Client: The target is ribosome maturation factor RimM: MNSQAPHSYGFYLNQPLSELQTNNPESPDSLVVVGIILGSHGVYGELRIRVLSDVPHRFDQGETLYLASQPFRILSSSKGRSDNLILKLQGIDTPGAARDVVGQELSCRADSAPALPENEYFHYQLMGLQVITEEGEPLGRIAEIIITGSNDVYVVSGPDGEILLPALSQVVLQVNLEAGTMVVRLMDGLR

The starting minibinder is: SHYPNSAFARIKDDKVHILFIYEGKEYPYVVVPDNIDELKRDPDAFHMFLVGFLQEFRKEMKQ

Here is the predicted structure of the unmutated complex.
Amino acid sequence: MNSQAPHSYGFYLNQPLSELQTNNPESPDSLVVVGIILGSHGVYGELRIRVLSDVPHRFDQGETLYLASQPFRILSSSKGRSDNLILKLQGIDTPGAARDVVGQELSCRADSAPALPENEYFHYQLMGLQVITEEGEPLGRIAEIIITGSNDVYVVSGPDGEILLPALSQVVLQVNLEAGTMVVRLMDGLR
Amino acid sequence: SHYPNSAFARIKDDKVHILFIYEGKEYPYVVVPDNIDELKRDPDAFHMFLVGFLQEFRKEMKQ
């Protein structure tokens, strides 16, 4: 068991309401919430889901859903009452495993690339940007973007190793794609 | 199967349950932070907590 950091950081249970969607394999992953896990059903780890999407075929057998951004193939899907479905996901095979995910959101990949909203960027646009503090200190270049259930995490590779930066408005102050730069504010616990 | 590197967390029973996907493998953790009440009420604080824990995890994986 790894130890945790000695001081506290922010806490997320909810995703931002405005998420980018994409179906381009070279673009950053973009997920849209399509359901909420209400409970365990049956003895094989089936899930009772409140459906939040009207898009046809989204819950068909063989389709992939994301739970905490991890992919799960739908092995079976049957209608329940009202807006509910009973889903069997590959890899969630016991009532205990099903209960462990109650209350979590199910997502899917976007069907198309959305128009860029203000201050949001696709991952491929951010890869390789030079990251500079608001004081002008260069930290390195974006080498990786880590997906979470909420804001992304930028891995900045520099001469002193890597620094992980949350994609929060109080941290990412400016992105200039033409100049190839990102201006950030370092906060306690980000190193 | 190849999965993207990912970092997820939620609170259950006053514990933070964390799942990292790193180079195709799952690394689950359960931690009990001293300030769980702050993490429950402040999404940005919780995200920063996850980032800090992920940074320590990645330091260990690179050593």

Consultant: The structures and binding effects here are model predictions, so experiments might show otherwise.

Client: The first round puts methionine in place of the binder's Ala45, which sits in helix 2 without steady target contact. Would that hurt the binder's grip?

Consultant: No, predicted binding holds steady. The pose shifts and binder Arg58 gains the target's Val155, but Met45 finds no lasting partner, which probably explains the indifference. The starting design remains the running best.

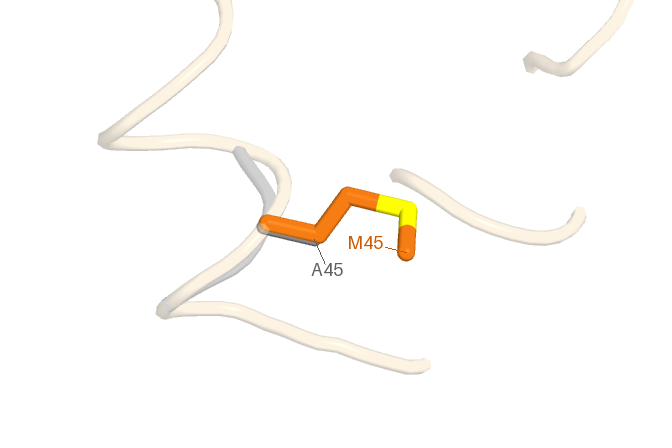
Methionine in place of Ala45, old side chain gray and new orange, with no target residue (blue in other close-ups) near enough to draw. In every panel, a dashed line is a polar contact in that particular model; a bond that most other predictions lack is treated as absent in the text.

Client: In helix 2, Met48 lies against the target's Leu168, Gln170 and Met187, while Gly52 has no steady partner. What's the verdict on isoleucine in place of Met48 with glutamine in place of Gly52?

Consultant: Favorable: stronger predicted binding, and a new running best. In a different pose, Ile48 keeps Leu168 and Met187, and Gln52 rests on the target's Gly189 and hydrogen-bonds to its backbone. That bond may help, as may replacing a flexible glycine in a helix, but neither swap is isolated.

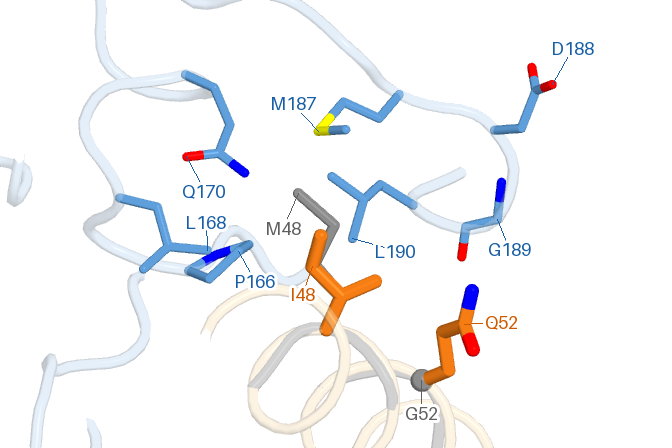
Isoleucine and glutamine in place of Met48 and Gly52, with target Leu168, Met187 and Gly189.

Client: Loop residue Pro4 grazes the target's Ile147, Asn5 hydrogen-bonds to its Glu144 and Ile147 backbone, and Phe8 in strand 1 covers its Thr148 and Gly149. Summarise the consequence of aspartate in place of Pro4 and tyrosines in place of Asn5 and Phe8.

Consultant: Greatly reduced predicted binding. No reliable pose emerges, so contacts cannot explain it. Losing Asn5's small hydrogen-bonding side chain is one possibility.

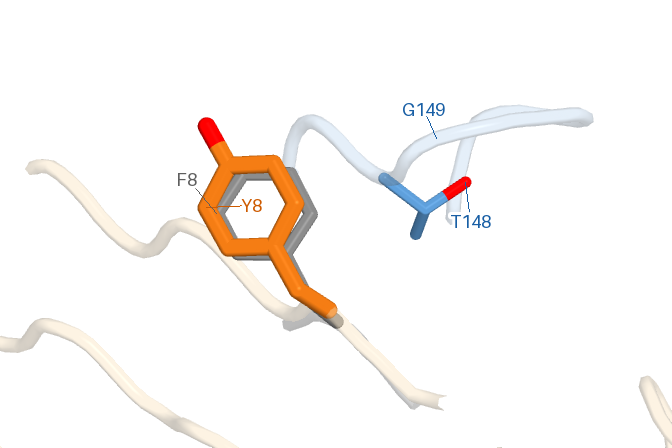
Tyrosine in place of Phe8, overlaid on the earlier pose beside target Thr148 and Gly149.

Client: Would glutamine alone in place of Pro4, beside the target's Ile147, weaken the grip?

Consultant: No, modelled binding is about level, so the swap is set aside. Gln4 leans on Ile147 and hydrogen-bonds to the target's Ile145 backbone, perhaps merely replacing a bond to water.

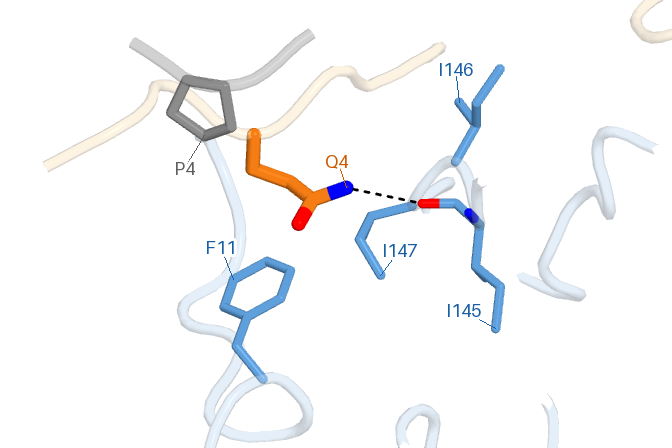
Glutamine in place of Pro4, with target Ile145, Ile146 and Ile147.

Client: Ala7 in strand 1 pairs backbones with the target's Ile147. In helix 2, Asp44 touches its Leu168 and hydrogen-bonds to its Gln170, while Ile48 meets its Leu168 and Met187. What's the verdict on valines in place of Ala7 and Ile48, with serine in place of Asp44?

Consultant: Unfavorable: much weaker predicted binding, with no dependable pose. The shorter helix side chains may fall short of their partners, or valine may crowd the strand pairing.

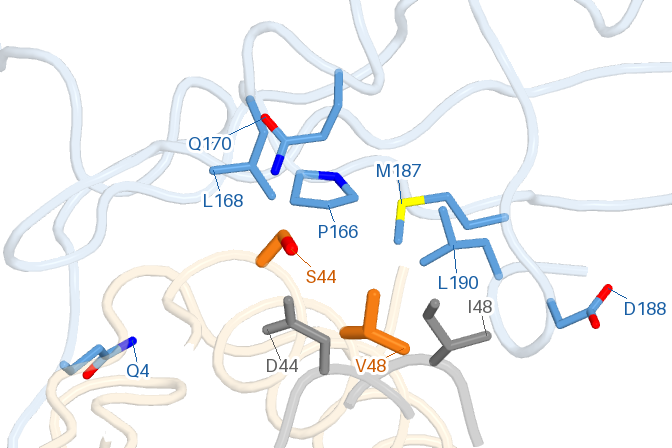
Valine and serine in place of Ile48 and Asp44, with target Leu168, Gln170 and Met187.

Client: His47 in helix 2 sits among the target's Thr148, Asn151, Pro166 and Leu168, hydrogen-bonding to Asn151's backbone. Summarise the effect of methionine in place of His47.

Consultant: Enhanced predicted binding, making this the running best. Met47 keeps Asn151, Pro166 and Leu168 without the hydrogen bond, while binder Ile48 leaves Leu168 and Met187 as the pose shifts. A flexible, nonpolar chain probably fits this largely greasy patch better.

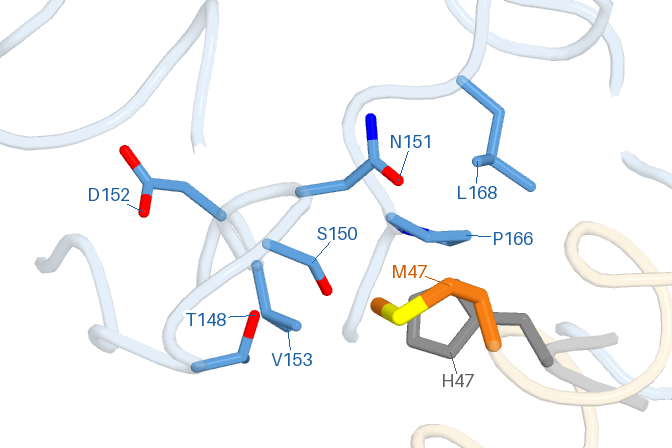
Methionine in place of His47, with target Asn151, Pro166 and Leu168.

Client: Ser6 in strand 1 only brushes the target's Ile146 and Ile147. Would lysine in place of Ser6 hurt?

Consultant: Yes, it is expected to weaken binding. Lys6 lies on Ile147 and the binder's N-terminus gains contacts, but binder Asn5 and Arg58 lose their bonds to the target's Glu144, and binder Gln55 its bond to the target's Leu164 backbone. Those losses seem to outweigh the gains.

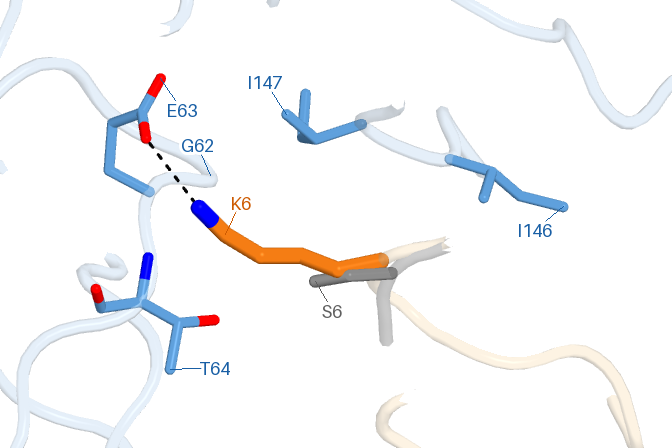
Lysine in place of Ser6, with target Glu63, Ile146 and Ile147.

Client: What's the verdict on lysine in place of Ser6, glutamate in place of Asp44 and leucine in place of Ile48? On the target, the serine skims Ile146 and Ile147, the aspartate holds Leu168 and Gln170, and the isoleucine now touches Leu190.

Consultant: Unfavorable: far weaker computed binding. The binder sits differently, with Lys6 forming a salt bridge to the target's Glu63 and Leu48 reaching its Tyr9. Glu44 gains target Met187 but lacks the Gln170 bond, so keeping the charge may not be enough, though the blame could be shared.

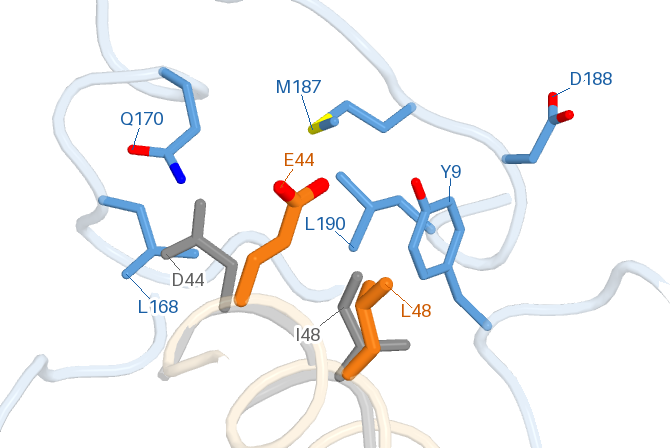
Glutamate and leucine in place of Asp44 and Ile48, with target Tyr9, Leu168, Met187 and Leu190.

Client: Along helix 2, Asp44 hydrogen-bonds to the target's Gln170, and Gln55 to its Leu164 backbone. Summarise the effect of lysine in place of Asp44 with glutamate in place of Gln55.

Consultant: Sharply reduced predicted binding, with no trustworthy pose to inspect. Both bonds may be lost: lysine cannot accept a hydrogen bond as aspartate does, and charged glutamate cannot donate one as glutamine does.

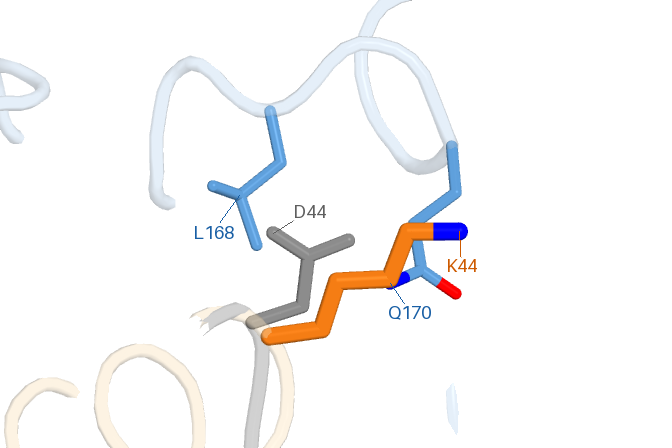
Lysine in place of Asp44, overlaid on the earlier pose beside target Leu168 and Gln170.

Client: Met47 touches the target's Asn151, Pro166 and Leu168, and Ile48 its Leu190. Would histidine in place of Met47 with phenylalanine in place of Ile48 loosen the grip?

Consultant: Yes, predicted binding falls steeply. His47 regains the Asn151 bond but misses Pro166, while Phe48 spreads across the target's Pro166, Leu168, Val171, Met187 and Leu190. Undoing the methionine probably costs something, and the bulky ring may displace its neighbour despite touching more of the target.

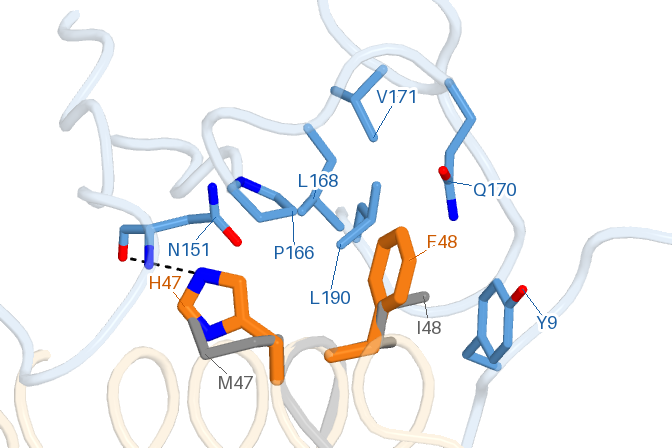
Histidine and phenylalanine in place of Met47 and Ile48, with target Asn151, Pro166, Leu168 and Val171.

Client: Pro4 rests on the target's Ile147 and Phe8 on its Thr148, while Phe20 in strand 2 has no steady target contact. What's the verdict on glutamine in place of Pro4, tyrosine in place of Phe8 and valine in place of Phe20?

Consultant: Favorable: stronger predicted binding, and all three join the running best. Gln4 bonds to the target's Ile145 backbone, Tyr8 covers its Thr148 and Gly149, and Val20 stays off the interface. Gln4 alone was neutral earlier, so the gain may come from the other swaps or the combination.

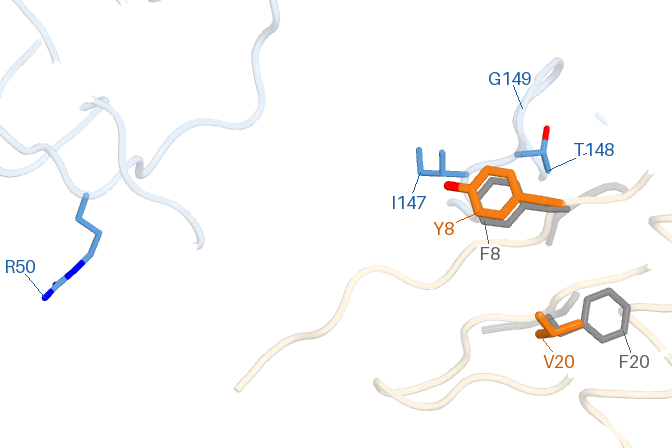
Tyrosine and valine in place of Phe8 and Phe20, with target Arg50, Thr148 and Gly149.

Client: Ala7 pairs with the target's Ile147, and Val51 in helix 2 nestles among its Val153, Leu164, Pro166 and Leu190. Summarise the consequence of valine in place of Ala7 with isoleucine in place of Val51.

Consultant: Greatly reduced modelled binding. Both keep their partners and Val7 adds target Thr148, but binder Asp44 and Met47 come away from target Leu168. Extra bulk at either snug position may lever the helix aside.

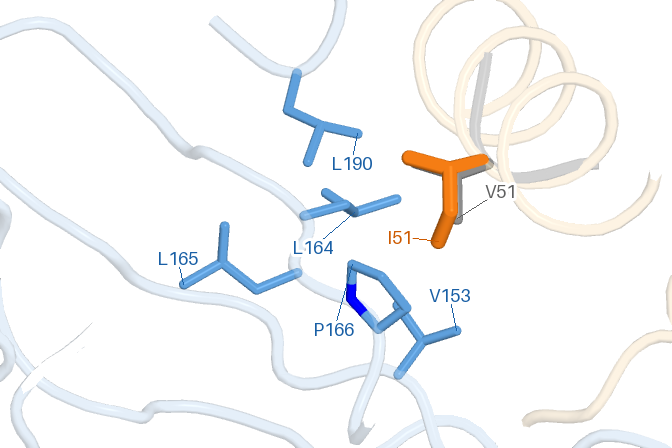
Isoleucine in place of Val51, with target Val153, Leu164, Pro166 and Leu190.

Client: Ser6 now lies against the target's Ile147. Would isoleucine in place of Ser6 hurt?

Consultant: No, binding is expected to hold steady, and the running best stands. Ile6 touches the same residue, suggesting that extra hydrophobic surface buys little here.

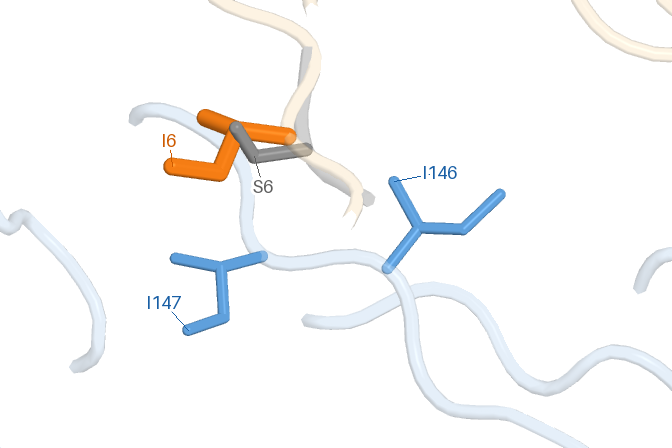
Isoleucine in place of Ser6, with target Ile146 and Ile147.

Client: What's the verdict on serine in place of Ala7, the backbone partner of the target's Ile147?

Consultant: Indifferent: no real predicted change, so alanine stays. Ser7 keeps the pairing, presumably because the bond uses main-chain atoms and serine is small enough to fit.

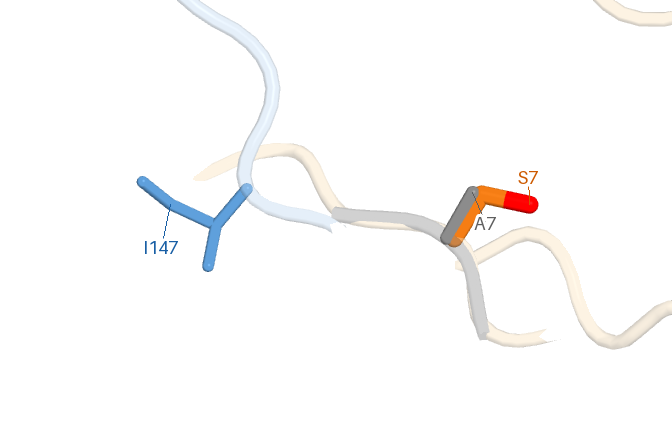
Serine in place of Ala7, with target Ile147.

Client: Tyr8 covers the target's Thr148 and Gly149. Late in helix 2, Arg58 forms salt bridges with its Glu144 and Glu162 and lies across its Ile146, Val155 and Leu164, while Lys62 grazes Glu162. Summarise the effect of histidine in place of Tyr8 and asparagines in place of Arg58 and Lys62.

Consultant: Much reduced predicted binding. His8 has no stable contact, Asn58 keeps only a hydrogen bond to Glu162, and Asn62 hardly reaches it. Losing arginine's charge and length is a plausible cause, though position 8 may contribute.

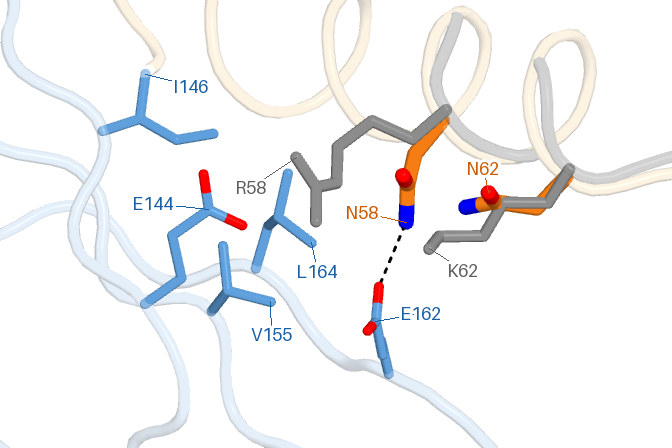
Asparagines in place of Arg58 and Lys62, with target Glu144, Ile146 and Glu162.

Client: Asn5 bonds to the target's Glu144 and Ile147, and Gln52 to its Gly189. Would leucine in place of Asn5 with histidine in place of Gln52 weaken the grip?

Consultant: Yes, predicted binding is far weaker. His52 keeps the Gly189 bond and adds one to the target's Phe11, but Leu5 merely touches its Ile146, and binder Gln4 loses its hold. New contacts form elsewhere, yet apparently cannot make up for the loosened loop.

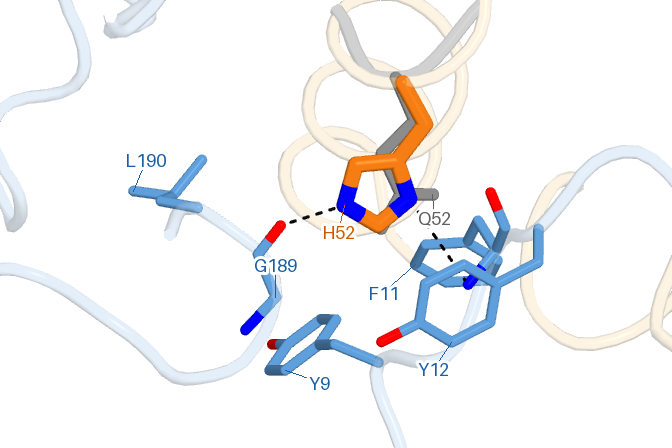
Histidine in place of Gln52, with target Phe11 and Gly189.

Client: Asp44 holds the target's Leu168 and Gln170, Met47 its Asn151, Pro166 and Leu168, and Gln52 its Gly189. What's the verdict on methionine in place of Asp44, phenylalanine in place of Met47 and alanine in place of Gln52?

Consultant: Unfavorable: much weaker computed binding. Phe47 adds the target's Thr148 and Val153, but Met44 touches Gln170 without bonding, and Ala52 only skims target Leu13. Broader packing seemingly fails to repay the lost hydrogen bonds.

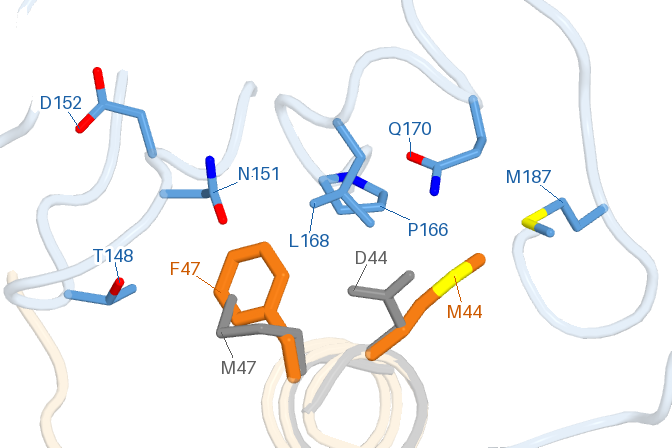
Phenylalanine and methionine in place of Met47 and Asp44, with target Thr148, Pro166, Leu168 and Gln170.

Client: Which design is best overall?

Consultant: The one from round eleven, carrying Gln4, Tyr8, Val20, Met47, Ile48 and Gln52, is predicted to bind far better than the start. Its sequence is: SHYQNSAYARIKDDKVHILVIYEGKEYPYVVVPDNIDELKRDPDAFMIFLVQFLQEFRKEMKQ

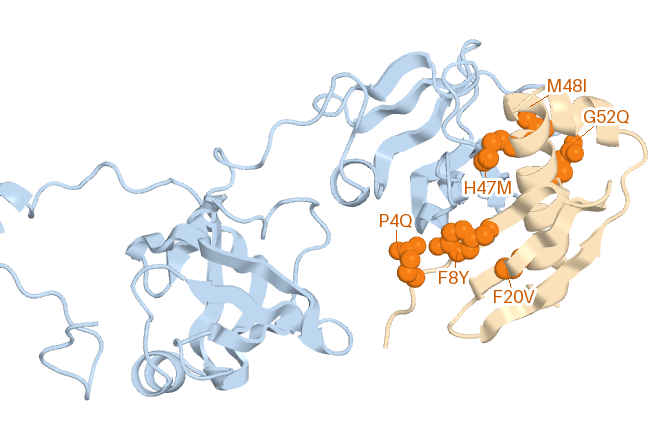
The whole final complex, target pale blue and binder pale orange, with side chains that differ from the start as orange spheres.

Client: What does this target want from a binder?

Consultant: The predictions favor backbone pairing with the target's Ile147 through binder positions 5 and 7, with asparagine at 5 to reach target Glu144, alanine or serine at 7, and tyrosine or phenylalanine at 8. Position 6 tolerates isoleucine but fares worse with lysine.

Along helix 2, they favor moderately sized nonpolar side chains, Met47, Ile48 and Val51, against the target's hydrophobic surface around Leu164, Pro166, Leu168 and Met187. Polar binder residues flank them: Asp44 for the target's Gln170, Gln52 and Gln55 for its backbone, and Arg58 for its Glu144 and Glu162.

They disfavor extra bulk at binder positions 7, 48 and 51, and removal of the polar anchors, even when new contacts appear. Those warnings come from combined swaps, so each position's share remains uncertain.